Engineer: The target is a BLUF domain-containing protein from Maricaulis: MLHRMVLTARSEIDLGAGSLSGPLGFLLTACMKTSIENCLTGEMAWQGDQFFLVMEGERRPLLRFLASARRDARLSQMRRLEFSAIDQREFETWSVGQRTGKGVVGVEALTAGEVRALIRDITNQNRIATSPRLILAA

The starting minibinder is: MTEGGFSFKEARRYFKRNANLMLTMAAIAFKENGKSTKEVRKKAKKFQKLLDKATSPKEVKKIFKAASKVPEKLMKKAV

Predicted complex (target, then binder):
């Protein structure tokens, strides 16, 4: 039974300018490893110290990811805005994106639908996950 | 037959794409520090070939588990 989960969180570590060679890269690498090991698909985005996540997968694997994320000292203020059954996945894999600048004002008031739209906007404008050419193009 | 409701072919494609994603992130980290991405690209090609040769979902997952340890090690070298 496939589900969708929408999460927001804040970083407890200084992400600097958001470079992947810094603390953000280590956090993202760990999160991606956990999500892939649980056969999850979705979109991940960040802006400032705010993380936004929409995930799809089986119910128990999604709950395992959430439990792991809640135990991660690099993350705080974890909020689950949606946890709903779905008929089929919207995403085949992961897309990752970043928006520059300070975090979203009033993020605590956003609905799950608004967060999903925000993630889509960020990943469309500055996508990392759709650049396998850097690895496969020698 | 596999976790997440994937067929064998779907699981192999999923893990191949995500291994590429994680190693792409590592390659970006190397490039940000002015370092060659050659080692990262070599590792990526190796895991793609191993996953192409896999014949079972268990083998695919074992290969990915090994591949997933590499990005953290490479990230440390990028700094």
């Amino acid at each position: 039974m496939l589900h969708r989960m929408v999460l927001t969180a804040r970083s407890e570590i200084d992400l600097g300018a958001g470079s992947l060679s810094g603390p953000l890269g280590f956090l993202l690498t760990a999160c991606m490893k956990t999500s892939i090991e649980n056969c999850l698909t979705g979109e991940m985005a960040w802006q400032g110290d705010q993380f936004f996540l929409v995930m799809e997968g089986e119910r128990r694997p999604l709950l395992r990811f959430l439990a792991s994320a809640r135990r991660d000292a690099r993350l705080s203020q974890m909020r689950r805005l949606e946890f709903s059954a779905i008929d089929q996945r919207e995403f085949e894999t992961w897309s990752v994106g970043q928006r520059t600048g300070k975090g979203v004002v009033g993020v605590e008031a956003l609905t799950a639908g608004e967060v999903r739209a925000l993630i889509r906007d960020i990943t469309n404008q500055n996508r990392i996950a759709t650049s396998p050419r850097l690895i496969l193009a020698a | 037959m596999t976790e997440g409701g994937f067929s064998f072919k779907e699981a192999r494609r999923y893990f191949k794409r995500n291994a590429n994603l994680m190693l792409t992130m590592a390659a970006i980290a190397f490039k940000e520090n002015g370092k060659s991405t050659k080692e990262v690209r070599k590792k990526a090609k190796k895991f793609q070939k191993l996953l192409d040769k896999a014949t079972s979902p268990k083998e695919v997952k074992k290969i990915f588990k090994a591949a997933s340890k590499v990005p953290e090690k490479l990230m440390k070298k990028a700094v």

Analyst: All structures and binding outcomes here are predictions from modelled complexes, not measurements.

Engineer: What's the verdict on the binder swap R41S?

Analyst: Neutral: predicted binding is about the same. In helix 2, R41 rests against the target's I135, whereas serine hydrogen-bonds to that residue's backbone. One contact may compensate for the other. R41 stays.

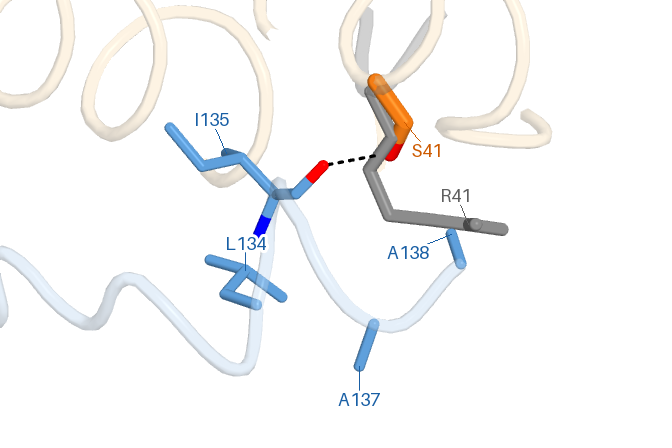
R41S near target L134, I135, A137 and A138, with the old side chain gray, the new one orange and target residues blue. Only one of the repeated predictions is pictured each time, with dashes for its possible hydrogen bonds; the description keeps to bonds found in a majority of the models.

Engineer: How would you characterise the impact of Y14R on the bound state?

Analyst: The modelled bound state is destabilised, so Y14 stays. This helix 1 tyrosine lies against target I36, C39, L40 and T41 and hydrogen-bonds to the L40 backbone. Arginine reaches target T93 and the E92 backbone instead, probably a poor exchange for a broad ring covering that patch.

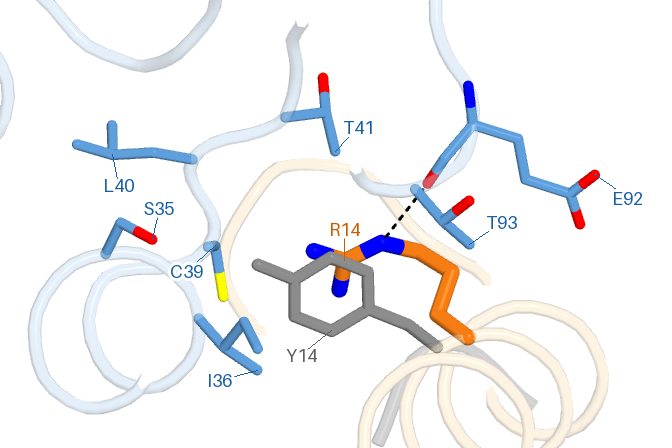
Y14R among target I36, C39, L40, T41, E92 and T93.

Engineer: Is the E32L version a better binder than the best design so far?

Analyst: No, it's predicted to be poorer and is dropped. E32, in helix 1, touches target S19 and L20 and hydrogen-bonds to S21 and the backbone of L20 and S21. Leucine only touches S21. Its side chain cannot accept hydrogen bonds from this target loop, which likely explains the loss.

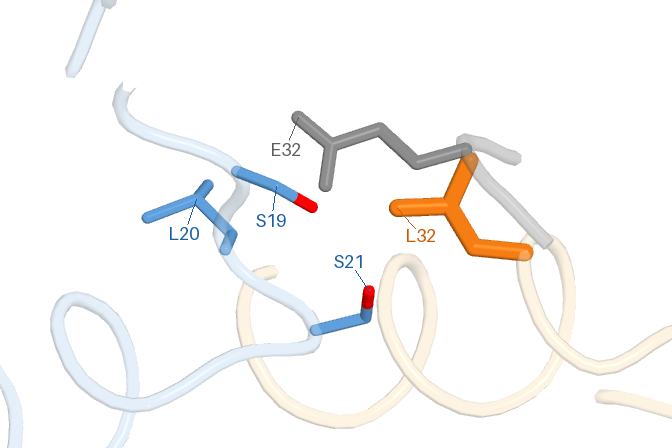
E32L beside target S19, L20 and S21.

Engineer: What's the verdict on Y14N+N18V+L21V?

Analyst: Unfavourable, with far weaker predicted binding. Along helix 1, N14 exchanges the tyrosine's contacts for a hydrogen bond to the target's E92 backbone. V18 keeps target I36 and adds M32, but loses the bond to T93. V21 leaves target W94 for M32 and T130. The damage can't be assigned to one swap, and none is kept.

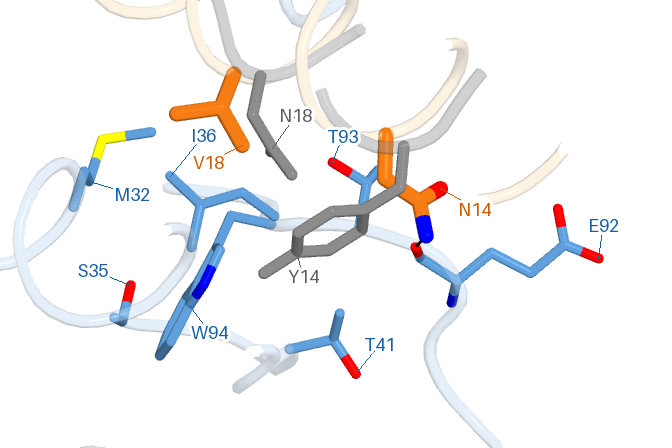
Y14N+N18V near target M32, I36, T41, E92 and T93.

Engineer: How does F64L affect the bound state?

Analyst: It's predicted to destabilise it, so F64 stays. Both side chains reach target I36 from helix 3, so the contacts alone don't explain this. The larger, flatter ring may fill the space better.

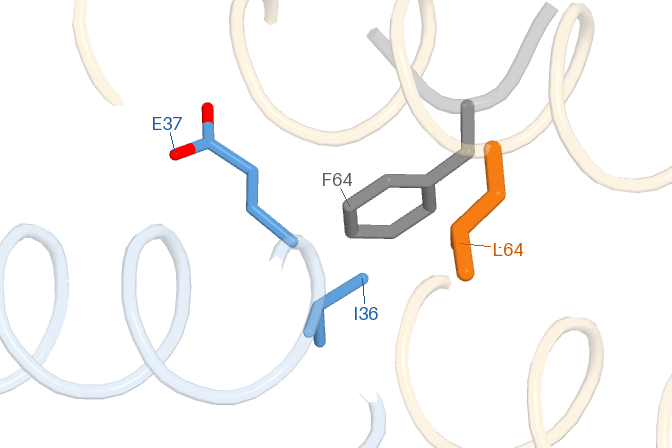
F64L beside target I36 and E37.

Engineer: Does Y14D+F15K+E32Y make a better binder?

Analyst: No, a far poorer one by prediction, and it's discarded. The variant can't be placed reliably on the target, so its contacts are unknown. Plausibly, charges are ill suited to replacing the two helix 1 rings on target I36, and tyrosine can't reproduce glutamate's bonds to target L20 and S21.

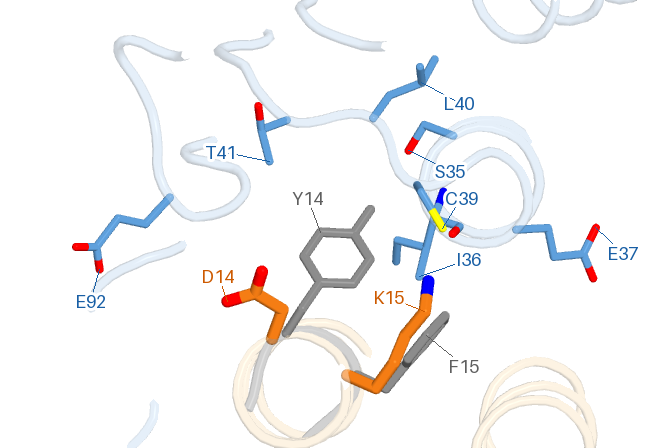
Y14D+F15K, with the variant laid onto the earlier design's pose, near target I36, C39, L40 and T41.

Engineer: What's the verdict on K76A?

Analyst: Neutral, with computed binding essentially unchanged. K76 in helix 3 leans on target F26, which alanine only grazes, and binder V79 loses F26 too. Those contacts seem to matter little, though gains elsewhere could mask a cost. K76 stays.

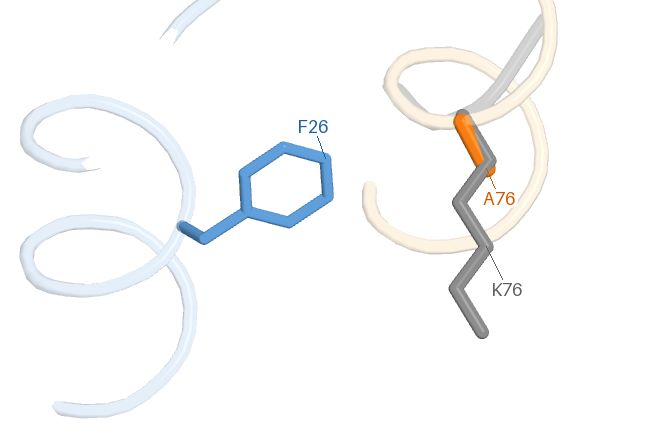
K76A beside target F26.

Engineer: What does A44V do to the bound state?

Analyst: The modelled bound state is about as stable as before. Valine in helix 2 keeps alanine's contact with target I135 and adds P132, while binder N20 gains a hydrogen bond to the target's T130 backbone. There appears to be room for extra bulk but no reward, so A44 stays.

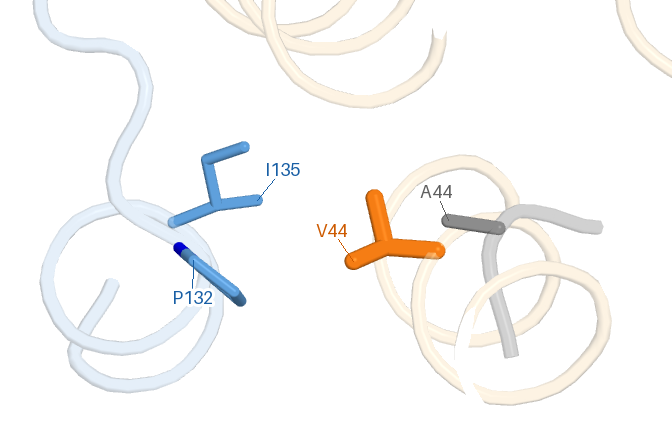
A44V beside target P132 and I135.

Engineer: Is E32D+F64A+K76M better than the best design so far?

Analyst: No, it's expected to bind far more weakly and is dropped. Aspartate keeps the charge but, being one carbon shorter, hardly reaches target S19 and S21. A64 loses target I36, while M76 still meets target F26. The earlier single swaps point to positions 32 and 64, though this round doesn't separate them.

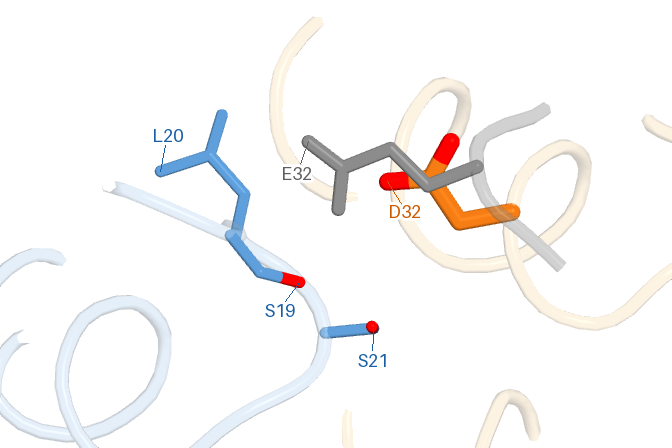
E32D beside target S19, L20 and S21.

Engineer: What's the verdict on Y14F+M22L+I28K?

Analyst: Unfavourable, with weaker predicted binding, so this helix 1 set is rejected. Lacking the hydroxyl, F14 keeps target I36, C39 and T41 but loses L40 and its backbone hydrogen bond. L22 keeps target M32 and I36 while losing T29 and K33. K28 brings a charge beside the target's nonpolar L20 and I128. Any of these could contribute.

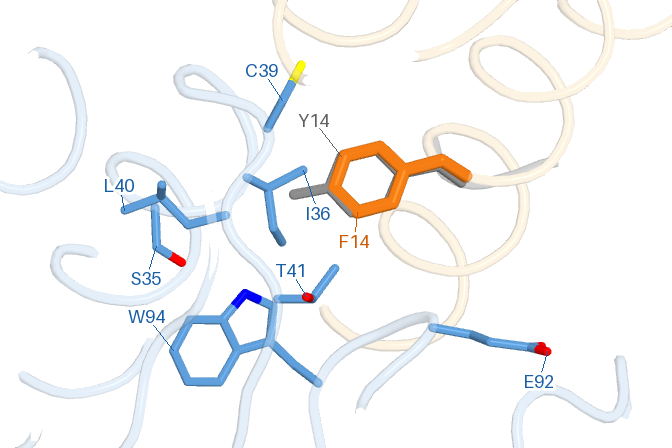
Y14F among target I36, C39, L40 and T41.

Engineer: How would you characterise the impact of L23H?

Analyst: The bound state is predicted to be essentially unaltered. Leucine only skims target I135, and histidine only skims L134, so this helix 1 position seems peripheral. L23 stays.

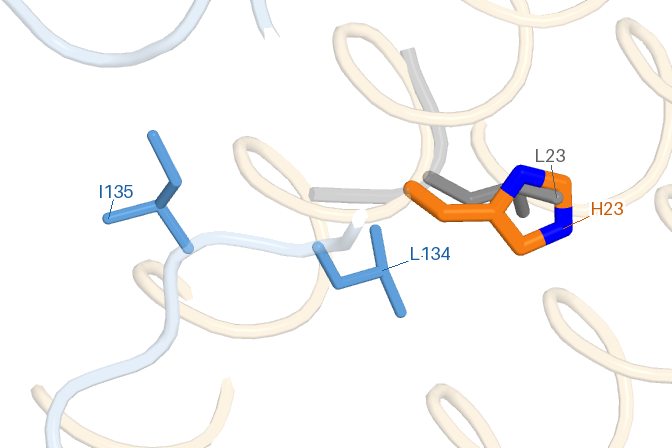
L23H near target L134 and I135.

Engineer: Is the R17N+L23Y+M25H version a better binder?

Analyst: No, it's predicted to be on par and isn't adopted. In helix 1, N17 trades a salt bridge with target E92 for contact with P132. Y23 finds no lasting partner, and H25 meets target L20 and L28 as methionine does. The salt bridge may be dispensable, unless other changes offset its loss.

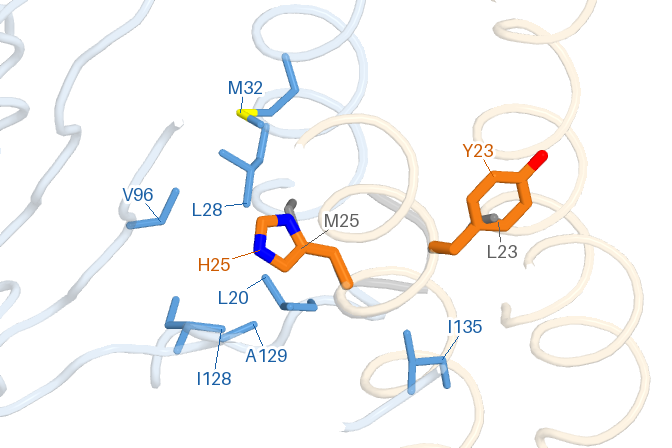
M25H+L23Y near target L20, L28, M32 and I135.

Engineer: What's the verdict on L21V alone?

Analyst: Unfavourable: computed binding weakens, so L21 stays. Leucine reaches from helix 1 to target W94, whereas valine meets M32 and A129. The shorter side chain may fit less well, and branching next to the backbone generally suits helices poorly.

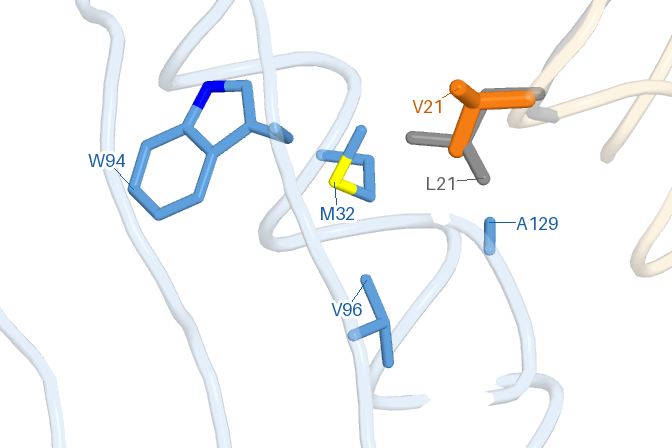
L21V among target M32, W94, V96 and A129.

Engineer: How does M75V affect the bound state?

Analyst: Its predicted stability is much the same. In helix 3, methionine touches target G25 and F26, and valine touches S21 and F26. Either nonpolar side chain apparently serves beside that ring. M75 stays.

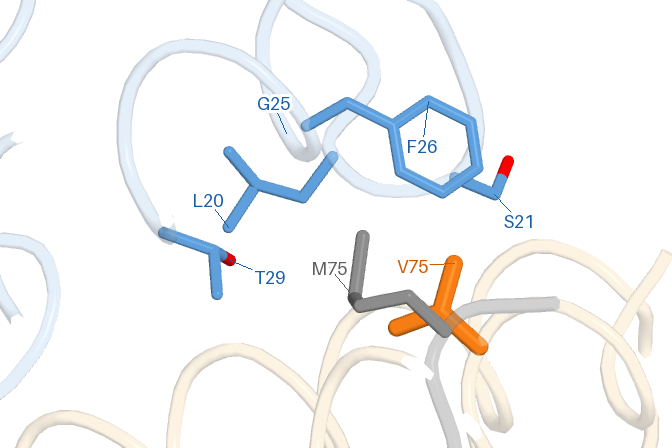
M75V near target S21, G25 and F26.

Engineer: Is M22L alone better than the best design so far?

Analyst: Yes, it's the better binder by prediction and is carried forward. Methionine in helix 1 touches target T29, M32, K33 and I36, while leucine touches just T29 and I36. Elsewhere, binder L21 gains target T130 and binder E72 gains target F26. Leucine is less flexible and may cost less to hold in place. Its success alone suggests that the earlier loss with Y14F+M22L+I28K comes from the other swaps or the combination.

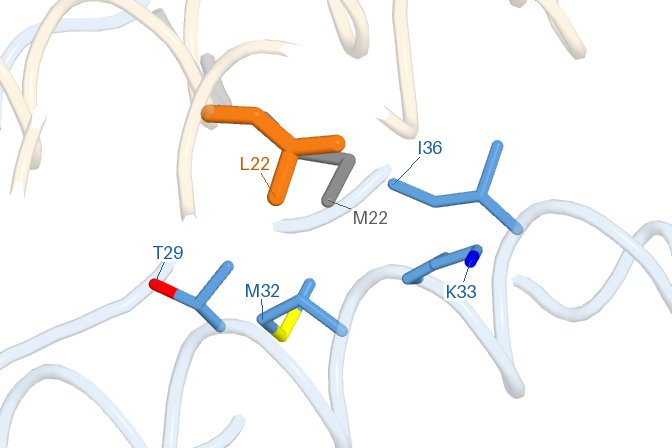
M22L among target T29, M32, K33 and I36.

Engineer: What's the verdict on F64L with L22 in place?

Analyst: Unfavourable, with far weaker predicted binding, so F64 stays. Leucine still touches target I36, but binder Y14 and F15 both lose it, and binder R41 loses target I135. The phenylalanine may help organise the other rings around I36, although the same swap also hurts the starting design without those losses.

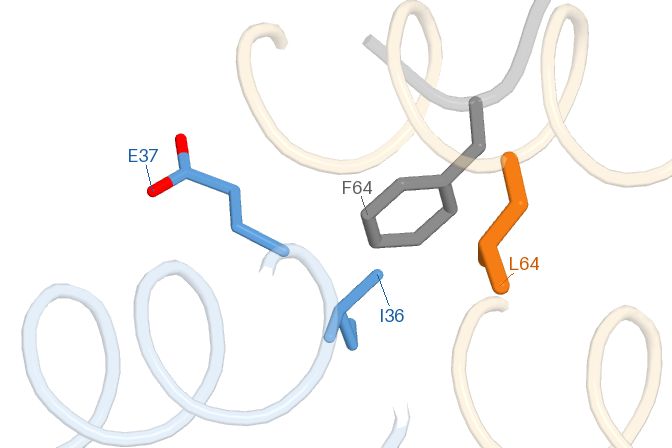
F64L beside target I36 and E37.

Engineer: What is the impact of R17K+K65M+E72Q on the bound state?

Analyst: The modelled bound state is stabilised, and all three are carried forward. K17 in helix 1 keeps target T93 but gives up the E92 salt bridge. In helix 3, M65 rests on target E37, where lysine has no consistent contact. Q72 keeps target F26 and adds hydrogen bonds to its backbone and to T29, as an amide can donate bonds that a carboxylate can't. Binder K61 also bonds to the target's E37 backbone. Closer engagement of helix 3 may explain the gain, but no swap is isolated.

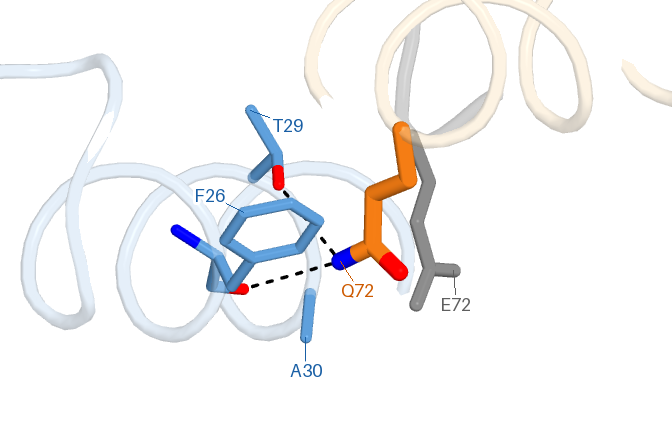
E72Q beside target F26, T29 and A30.

Engineer: Is F15Y+E32M+N33D better than the best design so far?

Analyst: No, it's predicted to be far poorer and is dropped. In helix 1, Y15 keeps target I36 and D33 keeps the hydrogen bond to target S21. M32 merely touches target S19, losing all of glutamate's bonds to that loop. This echoes E32L and is the likeliest cause, though the other swaps may contribute.

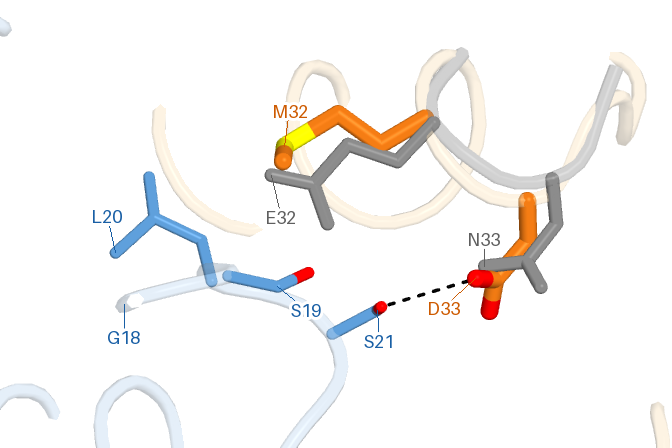
E32M+N33D beside target G18, S19, L20 and S21.

Engineer: Which design is best overall?

Analyst: The one carrying R17K+M22L+K65M+E72Q, predicted to bind far better than the start, with a confidently modelled interface: MTEGGFSFKEARRYFKKNANLLLTMAAIAFKENGKSTKEVRKKAKKFQKLLDKATSPKEVKKIFMAASKVPQKLMKKAV

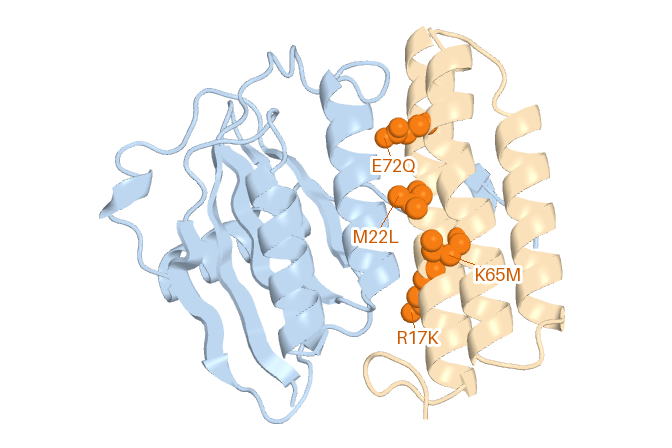
The whole final complex, with the target pale blue, the binder pale orange and side chains that differ from the start as orange spheres.

Engineer: What does this target want from a binder?

Analyst: The predictions favour aromatic rings around target I36, from binder Y14, F15 and F64, with tyrosine also bonding to the target's L40 backbone. F15 is never changed alone, so its role is less certain. At the target's S19 to S21 loop they favour binder E32, which has the reach to accept hydrogen bonds there. They prefer leucine at binder positions 21 and 22 and, as a set, K17, M65 and Q72, the last offering a hydrogen-bond donor near target F26 and T29.

Binder positions 23, 41, 44, 75 and 76 tolerate the single swaps tried, without predicted gain. The predictions argue against replacing the rings at 14 or 64 with nonaromatic side chains, shortening 21 to valine, or giving up glutamate at 32: every variant that does so fares worse.